The target is an HxlR-type helix-turn-helix protein, or possibly one domain of it. The site considered here lies mainly on two of its strands and the loops beside them, with helices at the edges. The binder is a nanobody of 122 residues, and both chains are numbered sequentially, with no antibody numbering scheme.

Target sequence: MNAVAGFAPNVLAAECPSRQVLKHLTSQWGVLVMLALRDGTQRFSALRRRIGGVSERMLAQTLQVLEADGLVLRVAYPVVPPHVDYALTPLGMAAAQRVAELTGWIEAHLPELLAARG

Starting nanobody: QVQLQESGGGLVQAGGSLRLSCAVSGSTSNIKILDWYRQAPGKQRELVASLILEYHKTYADSVKGRFTITRDNAKNTVYLQMNSLKPEDTAVYYCHAAEYYGGGSGKTINYWGQGTQVTVSS

Predicted complex (target, then binder):
């Protein structure tokens, strides 16, 4: 489902490529990486420290997927010793804003949501 | 091809200010990073400030709150405003640009200016 094929994207359609982007953005670690990177560029170790419970392997896989989607840029500085930062692309920042709106709503309504559970 | 030319260096007393300029010319559409490095005598080159994807700014801890990186897109020029200068800021300052291919996971090409001397006297 894309403009090249003449179809409008539709996340409710099982075959639409938008499903993969949705999966990556709404994954447990994808949401948290996008939120953490809203504050600016972060080193891998800083992201791992901020995102409680994520393993090195899962964080690396999540960053790789988000980079492949064009949402994250991996910045390798030409210094000795080398170091790497991760940053949201302009498209990634726009997506992260939408993620932050969802998580912000959950946080703002958490007492009501927990009360509904009994 | 990308060419970088720094200007604005000089001698300044401690506590003073300077603004460095880096004129960027050539084919700039794939430039993802514009930043400033410095190298003091006998030291390795270190990152001072970076402008990533035209909006993320990051600074070395030693310059936070004193230095500001900005870009003027109309003039295709990157600036480093340096305030509250200290003798330890004495160095050759280099403008640097990075082109990215393959969505950021592919090849990078690094371009360097020739450098401009900043000397801060006590």
């Amino acid at each position: 489902m894309n403009a090249v094929a003449g179809f409008a994207p539709n996340v409710l359609a099982a075959e639409c490529p938008s499903r993969q982007v949705l999966k990556h953005l709404t994954s447990q670690w994808g949401v948290l990486v996008m939120l953490a990177l809203r504050d600016g560029t972060q080193r891998f170790s800083a992201l791992r420290r901020r995102i409680g419970g994520v393993s090195e392997r899962m964080l690396a896989q999540t960053l790789q997927v988000l980079e492949a989607d064009g949402l994250v840029l991996r910045v390798a500085y030409p210094v000795v010793p080398p170091h790497v930062d991760y940053a949201l692309t302009p498209l990634g920042m726009a997506a992260a804003q939408r993620v932050a709106e969802l998580t912000g709503w959950i946080e703002a309504h958490l007492p009501e949501l927990l009360a509904a559970r009994g | 091809q990308v060419q970088l030319q720094e200007s604005g260096g000089g001698l300044v007393q401690a506590g003073g200010s300077l603004r460095l300029s880096c004129a960027v010319s050539g084919s700039t559409s794939n430039i993802k990073i514009l930043d400033w490095y410095r190298q003091a005598p006998g030291k390795q080159r270190e990152l001072v400030a970076s402008l990533i994807l035209e909006y993320h700014k990051t600074y070395a801890d030693s310059v936070k709150g004193r230095f500001t990186i900005t870009r003027d897109n109309a003039k295709n020029t990157v600036y480093l405003q340096m305030n509250s200068l200290k003798p330890e800021d004495t160095a050759v300052y280099y403008c640097h640009a990075a082109e990215y291919y393959g969505g950021g996971s592919g090849k990078t090409i690094n371009y360097w200016g020739q450098g401009t001397q900043v000397t801060v006297s006590s």

Every structure and binding outcome described here is a computational estimate, and none has been measured.

At the start, the nanobody's CDR1 touches target V75, while CDR2 spreads across target T41, L73, V75 and the stretch from A87 to M93. CDR3 reaches target L73, A76 and P78, and framework residues meet the target loop from Y77 to V79. Each round alters the best design so far and is judged against it.

Round 1 substitutes I to V at position 33, in CDR1. The predicted affinity comes out far ahead of the starting design's. Both side chains pack against target V75, so the contacts alone do not explain the gain. Valine is isoleucine with one carbon fewer, and it may fit a tight hydrophobic space more comfortably. V33 is carried forward.

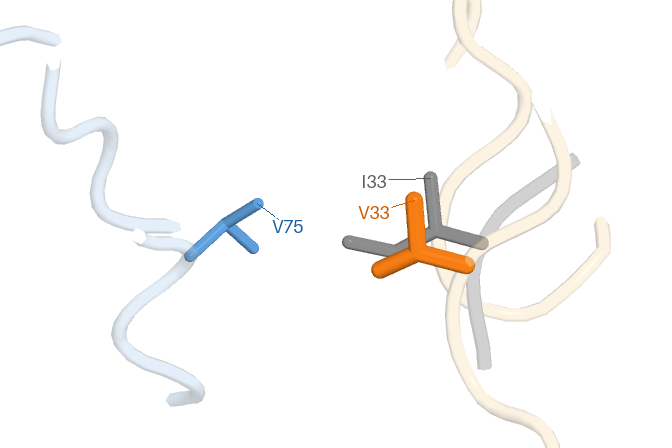
I to V at position 33 beside target V75, with the old side chain in gray, the new one in orange and the target's residues in blue. The close-ups each come from a single predicted structure, whose polar contacts are dashed; a bond that most other predictions lack is treated as absent in the text.

Round 2 substitutes L to P at position 53, in CDR2. This leaves the nanobody a much weaker predicted binder. Leucine rests on target L73 and T89, whereas the proline variant cannot be placed on the target with confidence. Proline restricts the backbone and lacks an amide hydrogen, so it may distort the loop as well as remove leucine's packing. L53 stays.

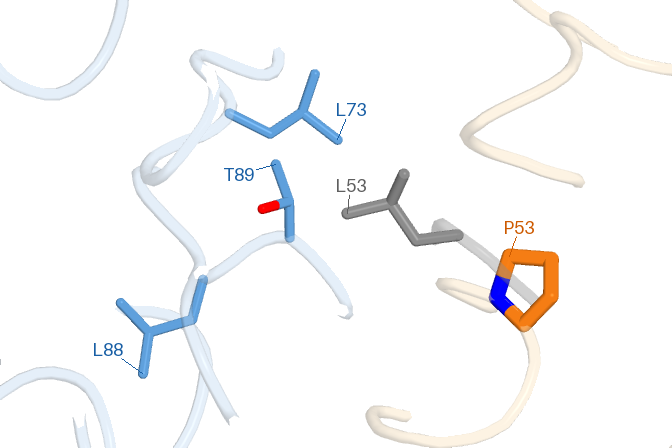
L to P at position 53, with target L73, L88 and T89.

Round 3 substitutes A to M at position 98, in CDR3. If tested, this variant is expected to come out ahead of the best design so far. Alanine has no consistent contact with the target, but the longer, flexible methionine reaches target V75. Binder K32 also gains packing on target L73, and binder S50 on target Y77. The likely benefit is fuller coverage of a hydrophobic surface. M98 joins V33.

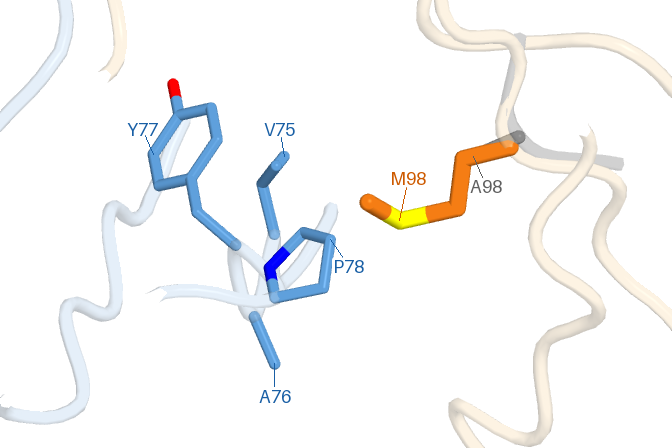
A to M at position 98, with target V75, A76, Y77 and P78.

Round 4 substitutes Y to E at position 55, in CDR2. Modelled binding is likely worse than that of the best design so far. Tyrosine hydrogen-bonds to the backbone of target L88 and T89 and lies against P90, while glutamate makes no lasting contact. A charged side chain that is costly to take out of water seems a poor replacement for a ring here. Y55 stays.

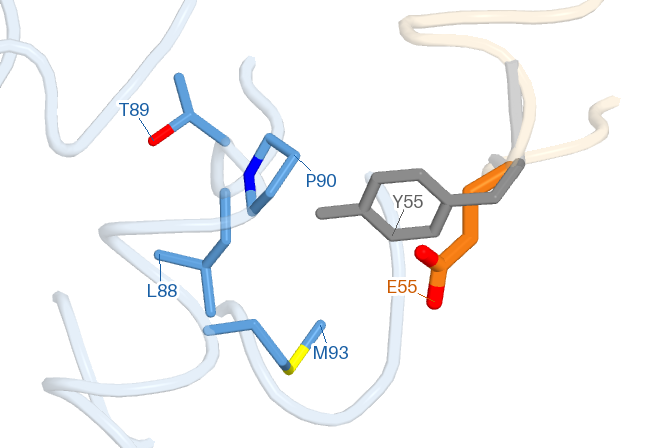
Y to E at position 55, with target L88, T89, P90 and M93.

Round 5 substitutes G to E at position 104, in CDR3. The prediction: a worse binder. Glycine only grazes target E67 and A68, and glutamate holds no contact. Elsewhere, binder M98 gains packing on target Y77 and binder S105 a hydrogen bond to target E67, but binder K32 leaves target L73. Repulsion between the new acid and target E67 is a plausible cause, and glycine is kept.

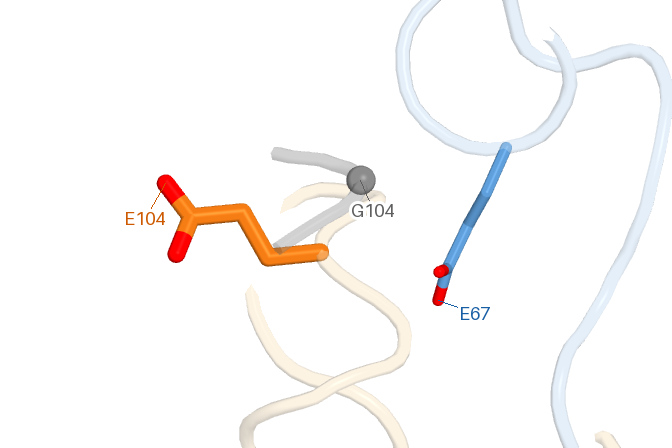
G to E at position 104, near target E67.

Round 6 substitutes G to A at position 103, also in CDR3. The likely effect is that binding gets neither stronger nor weaker. Neither residue engages the target consistently, so the added methyl group has little to act on. The substitution is not adopted.

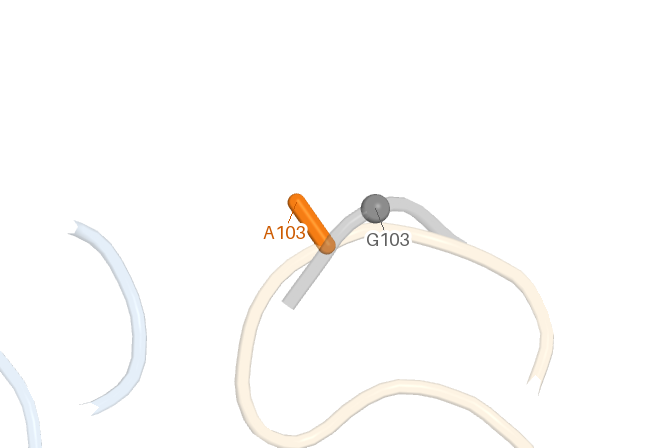
G to A at position 103, with no target residue close enough to be drawn.

Round 7 substitutes V to L at position 33. The computed affinity falls far behind that of the best design so far. Leucine keeps target V75 and adds Y77, and binder S105 gains a hydrogen bond to target E67. However, binder K32 loses target L73 and binder M98 loses target V75. The larger side chain appears to crowd its neighbours, which shows how a residue can gain contacts at the expense of the interface. V33 stays.

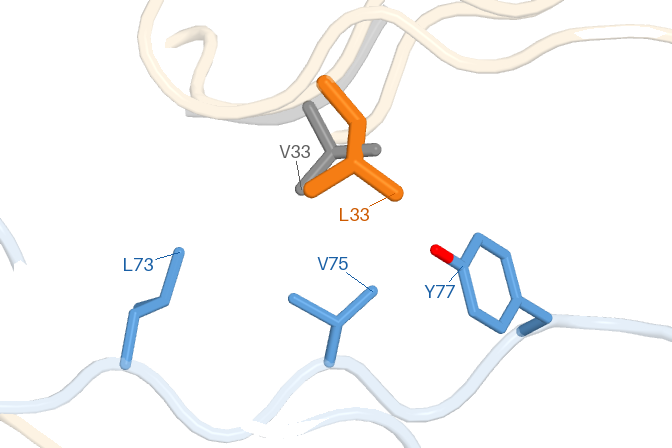
V to L at position 33, with target L73, V75 and Y77.

Round 8 substitutes V to T at position 33. In the model, this makes the nanobody a far weaker binder. Valine packs on target V75, but the threonine variant has no reliable binding arrangement. Threonine has nearly valine's shape, with a hydroxyl in place of a methyl, so polarity is the likely problem. Together, the variants suggest that this position needs to be both compact and nonpolar. Valine is retained.

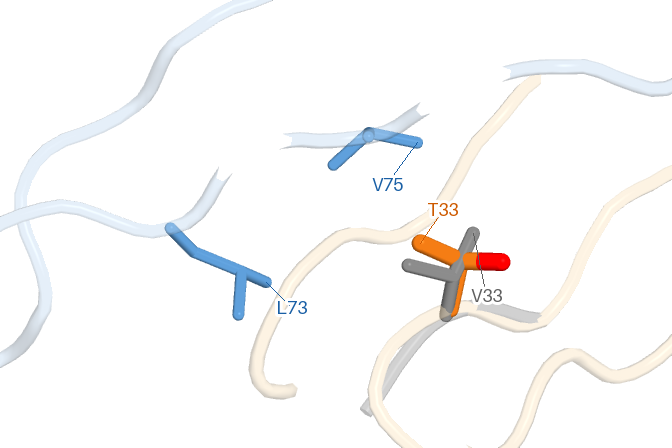
V to T at position 33, with the variant laid onto the earlier design's pose beside target L73 and V75.

Round 9 combines D to G at position 35, L to F at position 53 and T to N at position 58. Put to the test, this variant should come out ahead of the best design so far, by prediction. In CDR1, glycine removes an acid that only brushed target Y77. In CDR2, phenylalanine keeps target L73 and T89 and extends to P90. Asparagine packs on and hydrogen-bonds to target T41, where threonine was only loosely near T41, Y77 and D85.

The neighbours adjust too. Binder S50 gains a hydrogen bond to target Y77, and binder I52 reaches target A87. Binder Y55 picks up target M93 while losing its bond to the backbone of target T89. Broader packing and new hydrogen bonds could both help, but no single substitution can be given the credit. All three are carried forward.

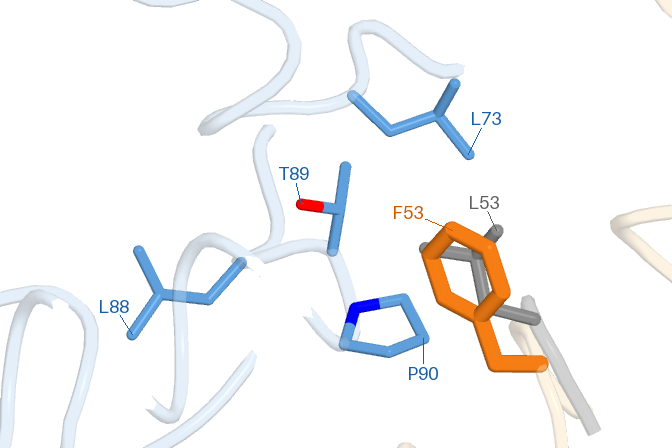
L to F at position 53, with target L73, L88, T89 and P90.

Round 10 substitutes G to I at position 104. Predicted binding is about equal to that of the best design so far. Like glycine, isoleucine makes only glancing contact with target E67. Since bulk is tolerated, charge becomes the likelier explanation for the glutamate result in round 5. Glycine stays.

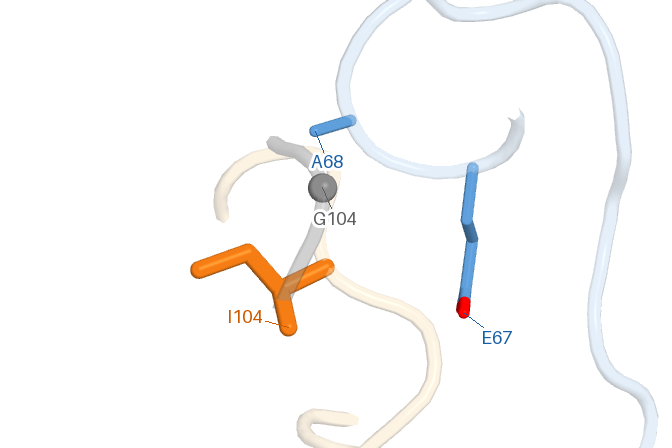
G to I at position 104, with target E67 and A68.

Round 11 substitutes S to M at position 50, in CDR2. The modelled result: a worse binder. Serine both packs against target Y77 and hydrogen-bonds to it, whereas methionine can only pack. Binder I52 also loses target V75, and binder N58 its packing on target T41. The longer side chain probably disturbs a close fit, so serine is kept.

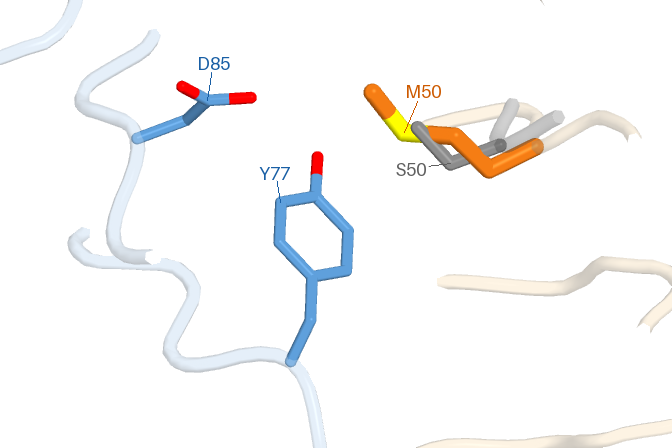
S to M at position 50, with target Y77 and D85.

Round 12 combines N to R at position 58, Y to R at position 100 and G to A at position 106. The expected effect is that binding gets weaker. Binder R58 gives up target T41, packs on target Y77 and D85 and forms a salt bridge with D85, but it also sits near the positive charge of target R43. In CDR3, R100 keeps tyrosine's packing on target L73 and its hydrogen bond to the backbone of target R74, and adds a salt bridge to target E67. Binder A106 loses glycine's faint touch on target E67. The new salt bridges may not repay the repulsion and the lost hydrogen bond, though the causes cannot be separated. None of the three is kept.

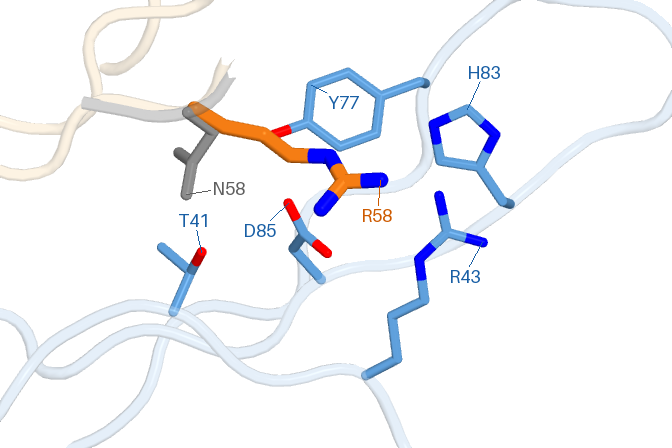
N to R at position 58, with target T41, R43, Y77, H83 and D85.

Round 13 substitutes N to D at position 110, in CDR3. The predicted affinity comes out even with the best design so far. The two side chains are similar in shape and both rest on target P78, where the added charge seems to matter little. N110 stays.

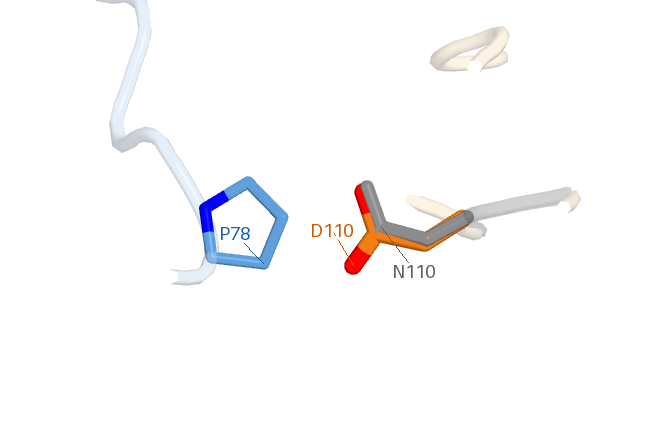
N to D at position 110, beside target P78.

Round 14 combines Y to R at position 55, H to N at position 56 and Y to R at position 100. These leave the nanobody a weaker binder in the prediction. Binder Y55 packed on target P90 and M93, which arginine only skims. Binder H56 packed on target A87, while asparagine moves to target T41. Both positions lose their hydrogen bonds to the backbone of target L88. Binder R100 again bridges to target E67, and binder G104 gains a backbone hydrogen bond with that residue. The CDR2 losses plausibly outweigh these gains, and the set is dropped.

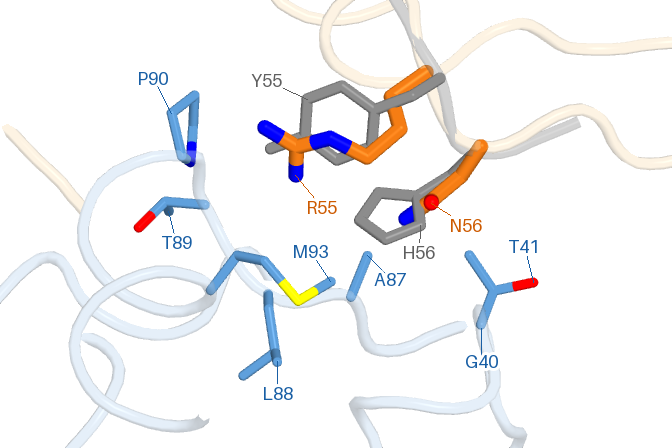
Y to R at position 55 and H to N at position 56, with target T41, A87, L88, P90 and M93 among the residues drawn.

Round 15 substitutes N to P at position 110. If tested, it is expected to be level with the best design so far. Proline gives up asparagine's packing on target P78 at no evident cost, perhaps because binder Y37, H96 and W112 also cover that residue. The design keeps N110.

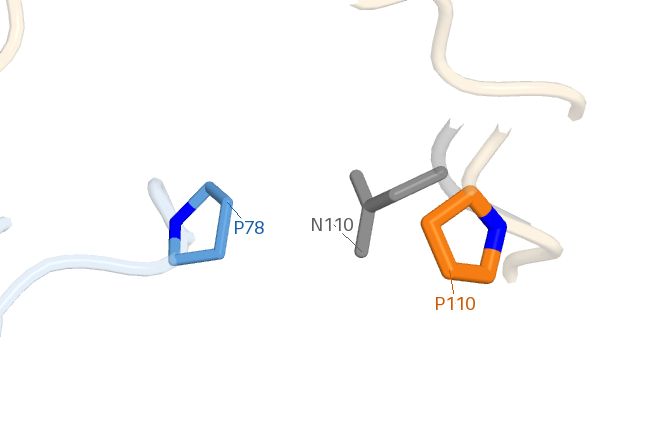
N to P at position 110, beside target P78.

Round 16 combines Y to K at position 55, Y to W at position 100 and G to D at position 104. Computed binding is likely far worse than that of the best design so far. None of the new residues holds a contact, so the tyrosines' interactions with target L88, P90 and M93, and with target L73 and R74, are gone. The nanobody shifts on the target, and binder I52 leaves target V75. Replacing both tyrosines while putting an acid near target E67 may disrupt several parts of the interface at once. All three substitutions are discarded.

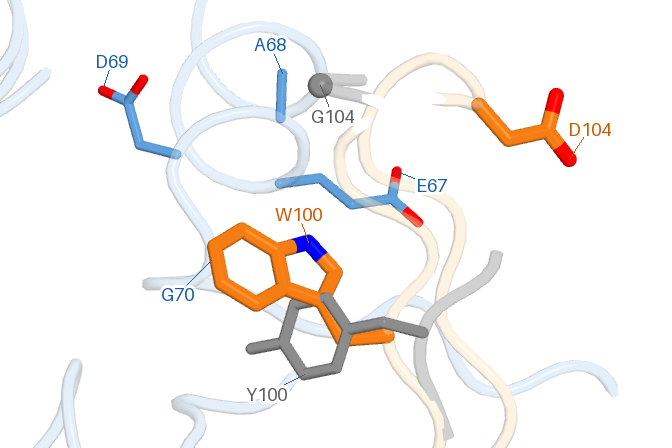
Y to W at position 100 and G to D at position 104, with the old binder laid onto the new pose near target E67, A68, D69 and G70.

Round 17 combines F to Y at position 53, Y to V at position 55 and N to F at position 58. The prediction: a much worse binder. Binder Y53 keeps phenylalanine's contacts with target L73, T89 and P90. Binder V55 only brushes target M93, losing P90 and the backbone bond to L88. Binder F58 trades target T41 for packing on target H83, and binder K32 loses target L73. The contacts point toward positions 55 and 58, although neither is isolated here. The set is not adopted.

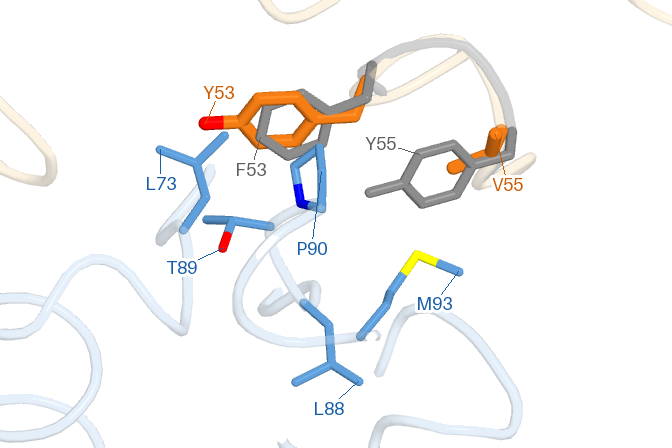
F to Y at position 53 and Y to V at position 55, with target L73, L88, T89, P90 and M93.

Round 18 combines S to Y at position 50, Y to F at position 55 and H to V at position 96. The likely effect, as modelled, is weaker binding. Binder Y50 still packs on target Y77, but its hydrogen bond goes to target D85 instead. Binder F55 keeps target P90 and M93 and loses the bond to the L88 backbone, as would follow from removing tyrosine's hydroxyl. In CDR3, V96 loses histidine's packing on target P78, and binder N110 loses that contact too. Any of these changes could contribute, and none is kept.

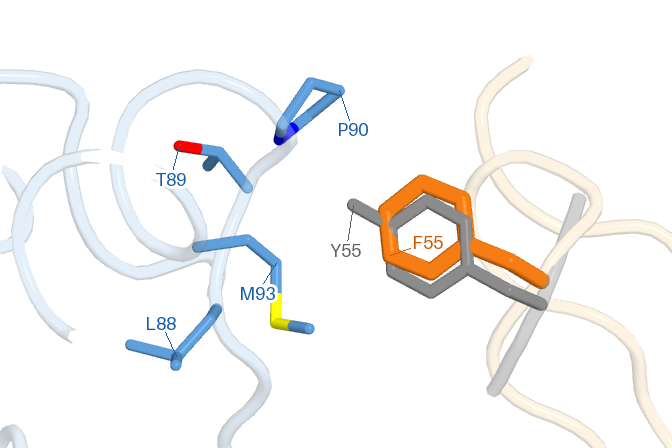
Y to F at position 55, with target L88, T89, P90 and M93.

The best design overall is the one from round 9. It carries V33, G35, F53, N58 and M98, has a confidently modelled interface, and is predicted to bind far better than the starting nanobody.

Final nanobody: QVQLQESGGGLVQAGGSLRLSCAVSGSTSNIKVLGWYRQAPGKQRELVASLIFEYHKNYADSVKGRFTITRDNAKNTVYLQMNSLKPEDTAVYYCHAMEYYGGGSGKTINYWGQGTQVTVSS

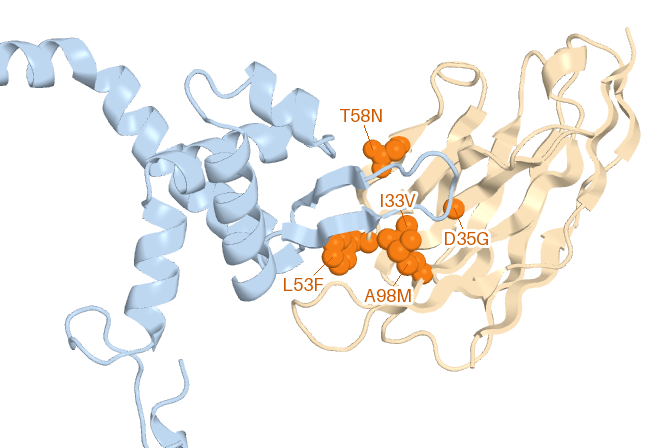
The whole final complex, with the target in pale blue, the binder in pale orange and the side chains that differ from the start as orange spheres.

The predictions favor a binder that covers the hydrophobic strand surface at target L73 and V75 without crowding it. Binder position 33 does best with valine, compared with larger or more polar residues, and position 98 benefits from methionine's reach. Position 53 suits a hydrophobic side chain such as leucine or phenylalanine, and proline should be avoided there.

Around that surface, the favored residues combine packing with hydrogen bonds: binder S50 at target Y77, binder N58 at target T41, binder Y55 and H56 at the target L88 backbone, and binder Y100 at target L73 and R74. Every design that replaces Y55 is predicted to bind less well, although only glutamate is tried alone. Binder Y37, R45, L47, H96 and W112 hold the target loop from Y77 to V79, but their individual contributions are untested.

Binder positions 103 and 110 tolerate the substitutions tried, and position 104 accepts isoleucine, all without predicted gain. The predictions argue against an acid at position 104, bulk at position 50, and combinations that gain salt bridges while giving up the close packing and hydrogen bonds of CDR2.